# Reshaping a nanobody against Pseudomonas Immunity protein 42

Our target was Immunity protein 42 from Pseudomonas: MIFGDPHNFAILIQCFPEWGDSTSKNGIFHFCIDGFFLPEEIKTSTLWVDVYSLLDNSNPLYVFQDDKDIFEKDAKSAFIHMLGMISPELIGEDESEEFEQSYRFQASTENINDSGYAVFAVSDNDLVRVLGARHSKLQQDGGGGCHWERVVSFDVKEAYIEKDKIIGVLAGVRNYYSSI

Our starting binder was this nanobody: EVQLLESGGGLVQPGGSLRLSCAASGRTSSLGAMGWFRQAPGKGREFVATIRLDNDNPYYGDSVKGRFTISRDNSKNTAYLQMNSLRAEDTAVYYCAAARKGTRWPFSEHRYAYWGQGTQVTVSS

Modelled complex:
């Protein structure tokens, strides 16, 4: 099921009963921003994690967070700024002693964050700006293990959506999850 | 370094109750969440419940929501899991786990830096 306009902003959520069991409902969960899926890859997600992350009072798509200065930045600068609020290391900076982590604008769910993507939302008046990109890639070590490598040049996708349309998208996701 | 010590496991009949405790010691000011995972024989670890230490917001897995309650005593650096209406499928080793500050939604086991040794819960007639 796709909720919203996939050419602008939408959420894809689909349960696959064969992927789960009696204790979990598994499927796929993606943001769609400017016609691109985030994550790009098909990965099995535990869907309650995505739904509970999305429909949480700390999520800026659920409880809108106004900030005109961030809203008016160019897309790459806005993404870098908000990613740096999560972790300076992800933007190639050292963490200062005065750093205080903030998730205020992070819209991406825990499963999406675990895939090396970030999605942010910031509002001004009746509009919400959604920004998303891959920030890290999982790479294989020479010894057979894995590590995360930081992306140095972000490919930021963005969309502008009215607050009322986002409310409708989230209601669609809620109703879908309740029916499965 | 943070150390976690679970207690309160045991044998209980279906429909019964147990309360697990997890005491944290060491650099507990570095913690952002405390919770439980469980592992039944032959299965992977399953998220059970977590509580955020900055605001006391609880989170529950779908299989336990409405039956289990997570809480904490900040003065003792201790988290509690009240398990009610226990079922045979709740039989598992329960691991206390703690995530560092900066972890927003610690639902996945790899977000947890510190782990207890586990306590057995058996629900059997």
């Amino acid at each position: 099921m796709i909720f919203g306009d996939p050419h602008n902003f939408a959420i894809l959520i689909q349960c696959f009963p064969e992927w789960g069991d009696s204790t979990s409902k598994n499927g796929i969960f993606h943001f769609c921003i400017d016609g691109f899926f985030l994550p790009e890859e098909i990965k099995t997600s535990t869907l309650w994690v995505d739904v509970y992350s999305l429909l949480d009072n700390s999520n800026p798509l659920y409880v809108f967070q106004d900030d005109k200065d961030i809203f008016e930045k160019d897309a790459k600068s806005a993404f870098i700024h908000m990613l740096g609020m999560i972790s300076p290391e992800l933007i190639g900076e050292d963490e200062s002693e005065e750093f205080e982590q903030s998730y205020r604008f992070q819209a991406s769910t825990e499963n999406i964050n675990d895939s090396g993507y970030a999605v942010f939302a910031v509002s001004d008046n009746d509009l919400v700006r959604v920004l998303g990109a891959r920030h890290s890639k999982l790479q294989q070590d020479g010894g057979g293990g894995c590590h995360w490598e930081r992306v140095v040049s972000f490919d930021v996708k963005e969309a502008y959506i009215e607050k009322d349309k986002i409310i409708g998208v989230l209601a669609g996701v809620r109703n879908y999850y309740s029916s499965i | 370094e943070v150390q976690l010590l679970e207690s309160g496991g045991g044998l209980v009949q279906p429909g019964g109750s147990l309360r697990l405790s997890c005491a944290a010691s060491g650099r507990t000011s570095s913690l952002g969440a405390m919770g439980w995972f469980r592992q039944a024989p032959g299965k992977g670890r399953e998220f059970v419940a977590t509580i955020r230490l900055d605001n006391d917001n609880p989170y529950y897995g779908d299989s336990v929501k409405g039956r289990f309650t997570i809480s904490r005593d900040n003065s003792k650096n201790t988290a509690y899991l009240q398990m009610n209406s226990l079922r045979a499928e709740d039989t598992a080793v329960y691991y206390c786990a703690a995530a560092r500050k900066g972890t927003r939604w610690p639902f996945s086991e790899h977000r947890y830096a510190y782990w207890g040794q586990g306590t057995q819960v058996t629900v059997s007639s």

The target site combined helical residues, including Trp48, Val49, Tyr52, Glu110 and Asp114, with loop residues such as Ser58, Tyr103 and Gln106. The nanobody met it mainly through its CDR3 loop, supported by CDR2 and the framework.

All structures and binding changes here were computed by a model that scored predicted interfaces, and none was measured. Numbering runs sequentially along each chain, without an antibody scheme. Each candidate was built on, and compared with, the best design so far, which we'll call the baseline.

## 1. Phe107His

We began in CDR3, where Phe107 lay against the target's Trp48, Val49 and Glu110. With histidine there, predicted affinity fell. The model found no reliable pose, perhaps because a smaller, polar ring suited this greasy patch poorly. Phenylalanine stayed.

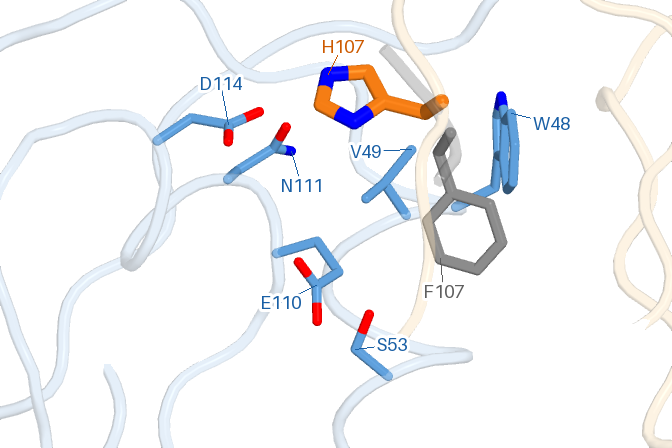
Phe107His, with the old side chain gray, the new one orange, and target residues including Trp48, Val49 and Glu110 blue. Only one of the repeated predictions is pictured each time, with dashes for its possible hydrogen bonds; the discussion ignores those that don't recur across predictions.

## 2. Thr103Val/Ser108Gly

Two CDR3 substitutions came together. The binder's Thr103 had grazed target Gln101 and Tyr103, while its Ser108 had brushed target Glu110. Predicted affinity rose, and both entered the baseline. Neither new residue held a steady contact, so the contacts left the gain unexplained, and we couldn't credit either alone.

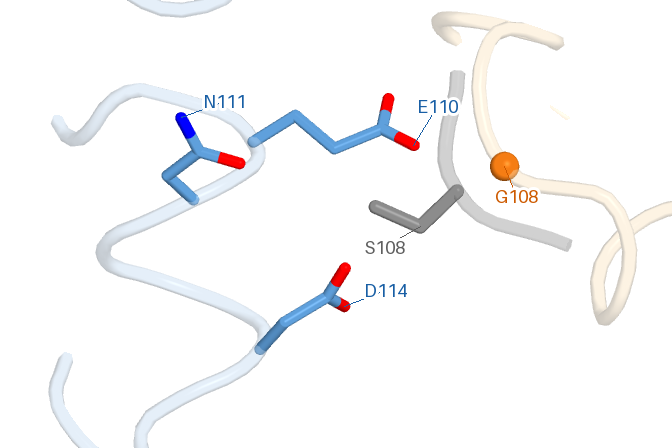
Ser108Gly beside target Glu110, Asn111 and Asp114.

## 3. Trp105Phe

Trp105, in CDR3, rested on the target's Ser53, Thr109 and Glu110. Shrinking it to phenylalanine left predicted affinity about level. The new ring kept Ser53 and Glu110 and traded Thr109 for Asp56, suggesting that either aromatic could cover this surface. The baseline retained tryptophan.

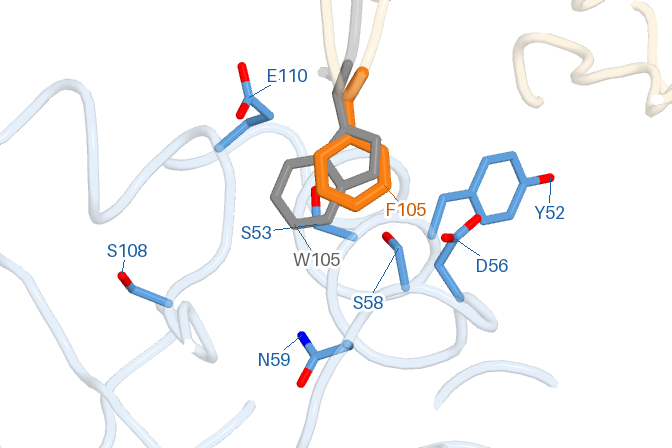
Trp105Phe among target residues including Ser53, Asp56 and Glu110.

## 4. Phe107Arg

This candidate put arginine in place of the ring that now touched target Trp48 and Glu110. Predicted affinity decreased sharply, and the substitution was dropped. No trustworthy pose emerged. A flexible, charged side chain was probably a poor replacement beside the target's tryptophan.

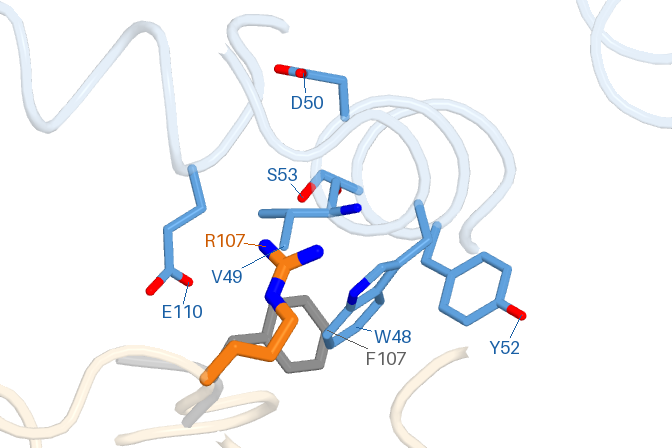
Phe107Arg laid onto the earlier design's pose, near target Trp48, Val49 and Glu110.

## 5. Pro106Val

Pro106 sat between two CDR3 aromatics, with no lasting target contact of its own. Valine was predicted to boost binding and joined the baseline. It only skimmed target Glu110, but the neighboring Trp105 left the target's Ser53 and picked up its Gln106, Ser108 and Asn113. Removing proline's backbone constraint may have let the loop settle differently.

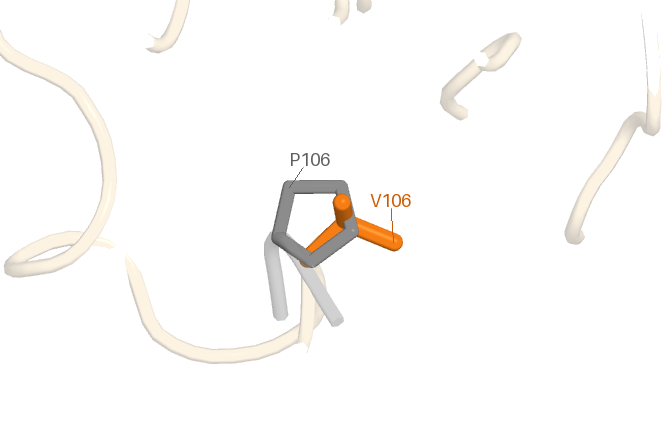
Pro106Val, with no target residue near enough to be drawn.

## 6. Gly102Leu

Gly102, in CDR3, hydrogen-bonded through its backbone to target Tyr103. Predicted affinity hardly moved with leucine, so glycine remained. Leucine preserved the bond and leaned on target Gln101, but nonpolar contact with that polar residue apparently added little.

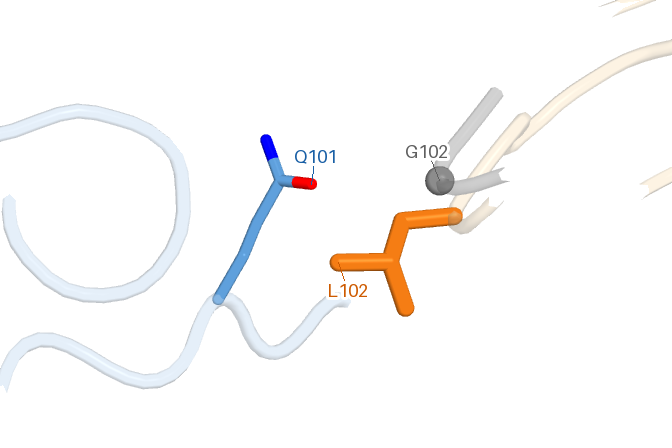
Gly102Leu next to target Gln101.

## 7. Arg111Tyr

Further along CDR3, Arg111 lay against target Glu110 and formed salt bridges with both it and Asp114. Predicted affinity increased with tyrosine, giving us a new baseline. The ring covered Glu110 and hydrogen-bonded to Asp114. Elsewhere, binder Val106 gained a backbone bond to Glu110, while binder Arg104 lost its packing against target Gln106. Exposed salt bridges compete with water, so ring packing plus hydrogen bonding may have been worth more.

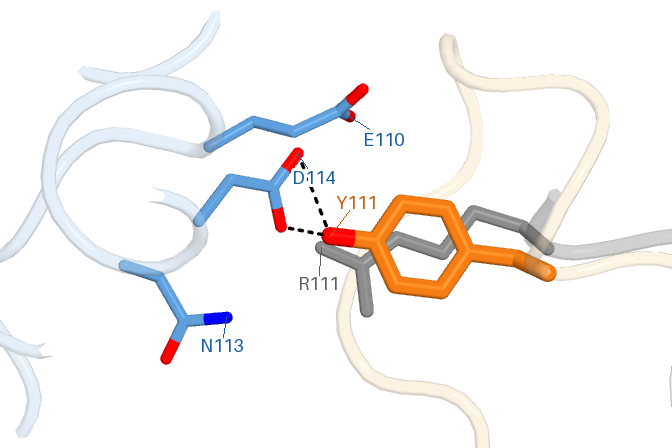
Arg111Tyr facing target Glu110, Asn113 and Asp114.

## 8. Gly108Leu

The binder's Gly108 by now made a backbone hydrogen bond to target Glu110. Leucine was predicted to diminish binding and was set aside. It reached target Trp48, Val49 and Glu110, but the backbone bond disappeared. Other contacts shifted both ways, with framework Asp62 losing Trp48 and binder Trp105 gaining a bond to Glu110. The added bulk probably nudged the nanobody into a less favorable position.

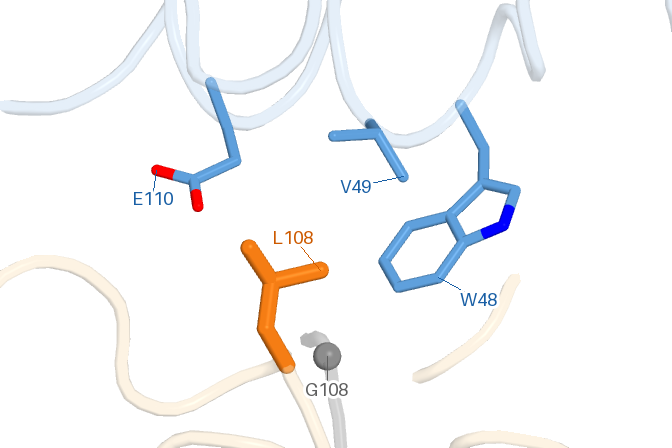
Gly108Leu, with the old binder laid onto the new pose, near target Trp48, Val49 and Glu110.

## 9. Val106Lys/Phe107Tyr

Both original residues bonded to target Glu110 through their backbones, and Phe107 also nestled against the target's Trp48, Val49, Tyr52 and Glu110. Predicted affinity fell steeply, and neither substitution was kept. The model couldn't place this candidate with confidence. The new charge, the added hydroxyl or both could have been responsible.

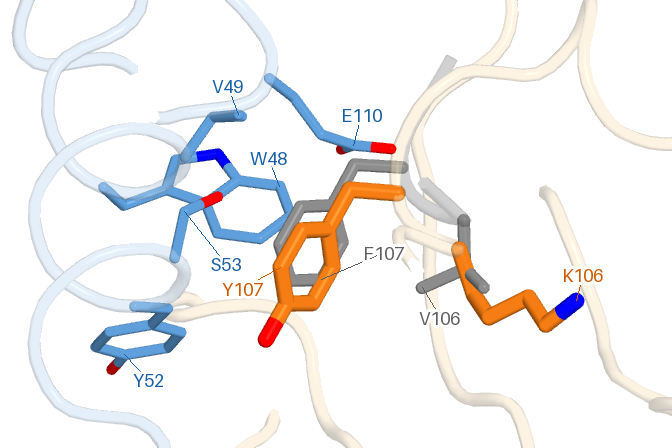
Val106Lys/Phe107Tyr with target residues including Trp48, Tyr52 and Glu110.

## 10. Arg104Tyr

Arg104 reached from CDR3 to the target's loops, hydrogen-bonding to Ser58 and Gln106 and resting on Tyr103. With tyrosine, predicted affinity rose, and this candidate became the baseline. Tyr104 still bonded to Ser58 and Gln106 and pressed against both as well as Tyr103. That broader packing seemingly outweighed losses elsewhere, including hydrogen bonds from the binder's Tyr59 and Gly102.

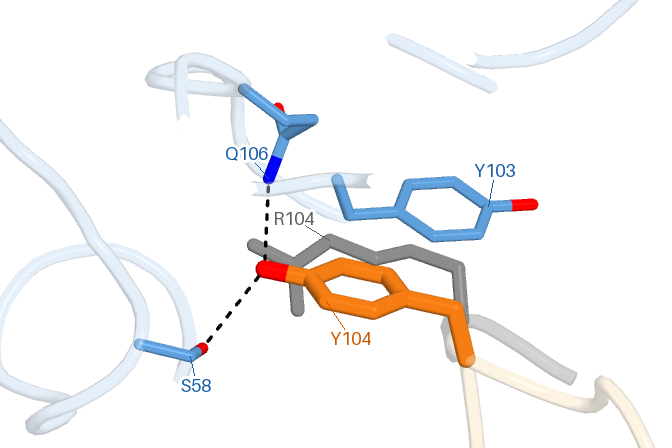
Arg104Tyr against target Ser58, Tyr103 and Gln106.

## 11. Phe107Leu

Here leucine replaced the ring seated among target Trp48, Val49, Tyr52 and Glu110. The result was a large decrease in predicted affinity, so the baseline stood. With no dependable pose to inspect, we could only infer that hydrophobicity was insufficient, and that phenylalanine's size and flat face mattered.

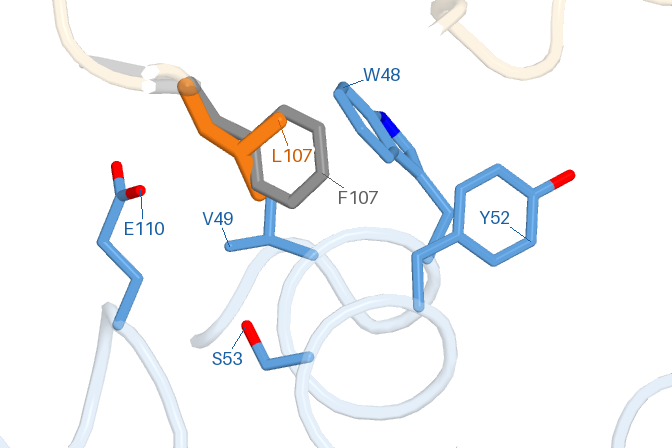
Phe107Leu laid onto the earlier design's pose, near target Trp48, Val49, Tyr52 and Glu110.

## 12. Tyr104Ser

Tyr104 spanned target Ser58, Tyr103 and Gln106, and serine offered a hydroxyl on a shorter side chain. This substitution was predicted to diminish binding greatly and was discarded. Ser104 held only Tyr103, and binder Trp105 lost target Gln106, Thr109 and Asn113. A large side chain here likely both filled space and supported its neighbor.

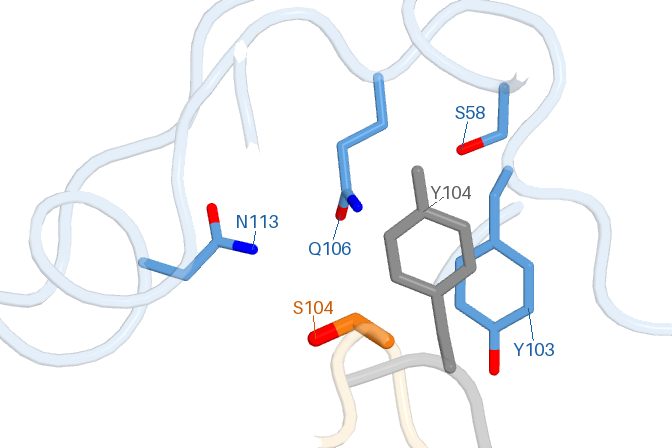
Tyr104Ser with target Ser58, Tyr103, Gln106 and Asn113.

## 13. Tyr111Ile

In this baseline, Tyr111 covered target Glu110 and hydrogen-bonded to Asn113 and Asp114. Predicted affinity decreased with isoleucine, so tyrosine stayed. Isoleucine scarcely reached Glu110 and had no polar group to replace those bonds, which plausibly explained the loss.

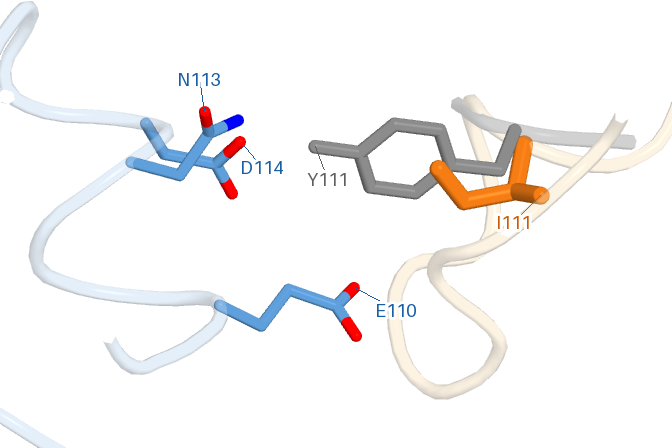
Tyr111Ile beside target Glu110, Asn113 and Asp114.

## 14. Tyr111Arg

This candidate restored the starting arginine where tyrosine met target Glu110, Asn113 and Asp114. Predicted affinity fell a long way, and the reversion was rejected. No convincing pose was found, although arginine had formed salt bridges here earlier. The contacts couldn't explain so large a fall, but the altered loop may have come to depend on tyrosine.

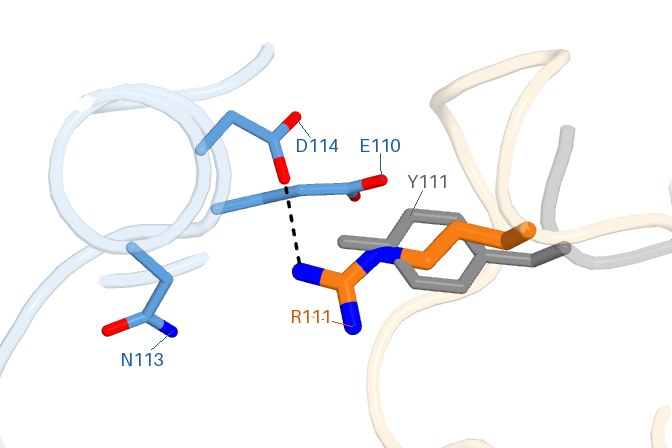
Tyr111Arg near target Glu110, Asn113 and Asp114.

## 15. Tyr104Phe

This substitution removed just the hydroxyl from Tyr104, which bonded to target Ser58 and Gln106 and also lay on Tyr103. Predicted affinity was essentially unchanged, and tyrosine was retained. Phenylalanine touched Ser58 and Tyr103 without those bonds. Meanwhile, binder Tyr59 regained target Asp56, and binder His110 lost its bond to target Asp114. The ring probably mattered more than the hydroxyl, though these shifts blurred the comparison.

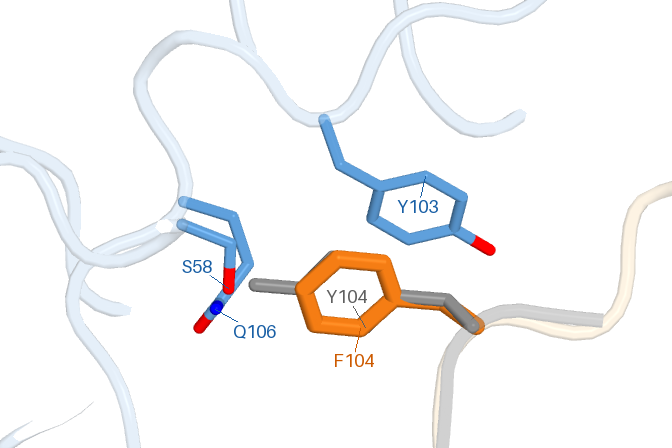
Tyr104Phe against target Ser58, Tyr103 and Gln106.

## The resulting design and what this target wanted

The best design was candidate 10, carrying Thr103Val/Arg104Tyr/Pro106Val/Ser108Gly/Arg111Tyr: EVQLLESGGGLVQPGGSLRLSCAASGRTSSLGAMGWFRQAPGKGREFVATIRLDNDNPYYGDSVKGRFTISRDNSKNTAYLQMNSLRAEDTAVYYCAAARKGVYWVFGEHYYAYWGQGTQVTVSS

Its predicted affinity was far above the starting nanobody's, and its interface was modelled with confidence.

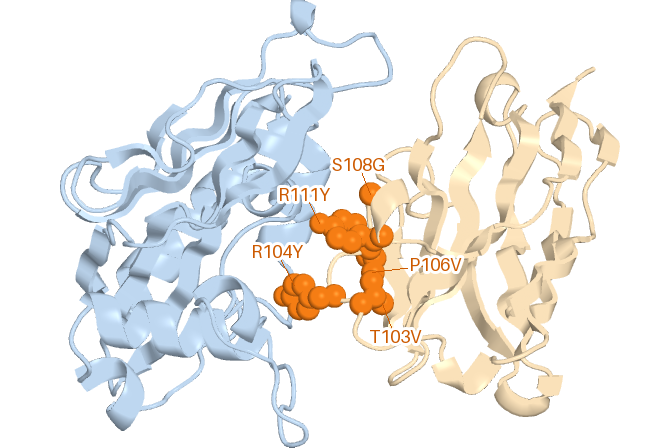
The whole final complex, with the target pale blue, the binder pale orange and the side chains that differ from the start as orange spheres.

So what did the predictions favor? Chiefly, they favored aromatic side chains along CDR3. Binder position 107 did best with phenylalanine against target Trp48, Val49 and Tyr52, an area also contacted by framework Phe47, Asp62 and Lys65. Position 104 suited tyrosine or phenylalanine against the target's loops, and 105 accepted tryptophan or phenylalanine when tested. At 111, tyrosine combined packing with hydrogen bonds to target Asn113 and Asp114.

Between those rings, the predictions preferred valine at 106 and glycine at 108, in a stretch whose backbone gripped target Glu110. They argued against replacing Phe107, shrinking 104 to serine, crowding 108 with leucine, or putting isoleucine or arginine at 111, however inviting the nearby acidic residues made a positive charge look.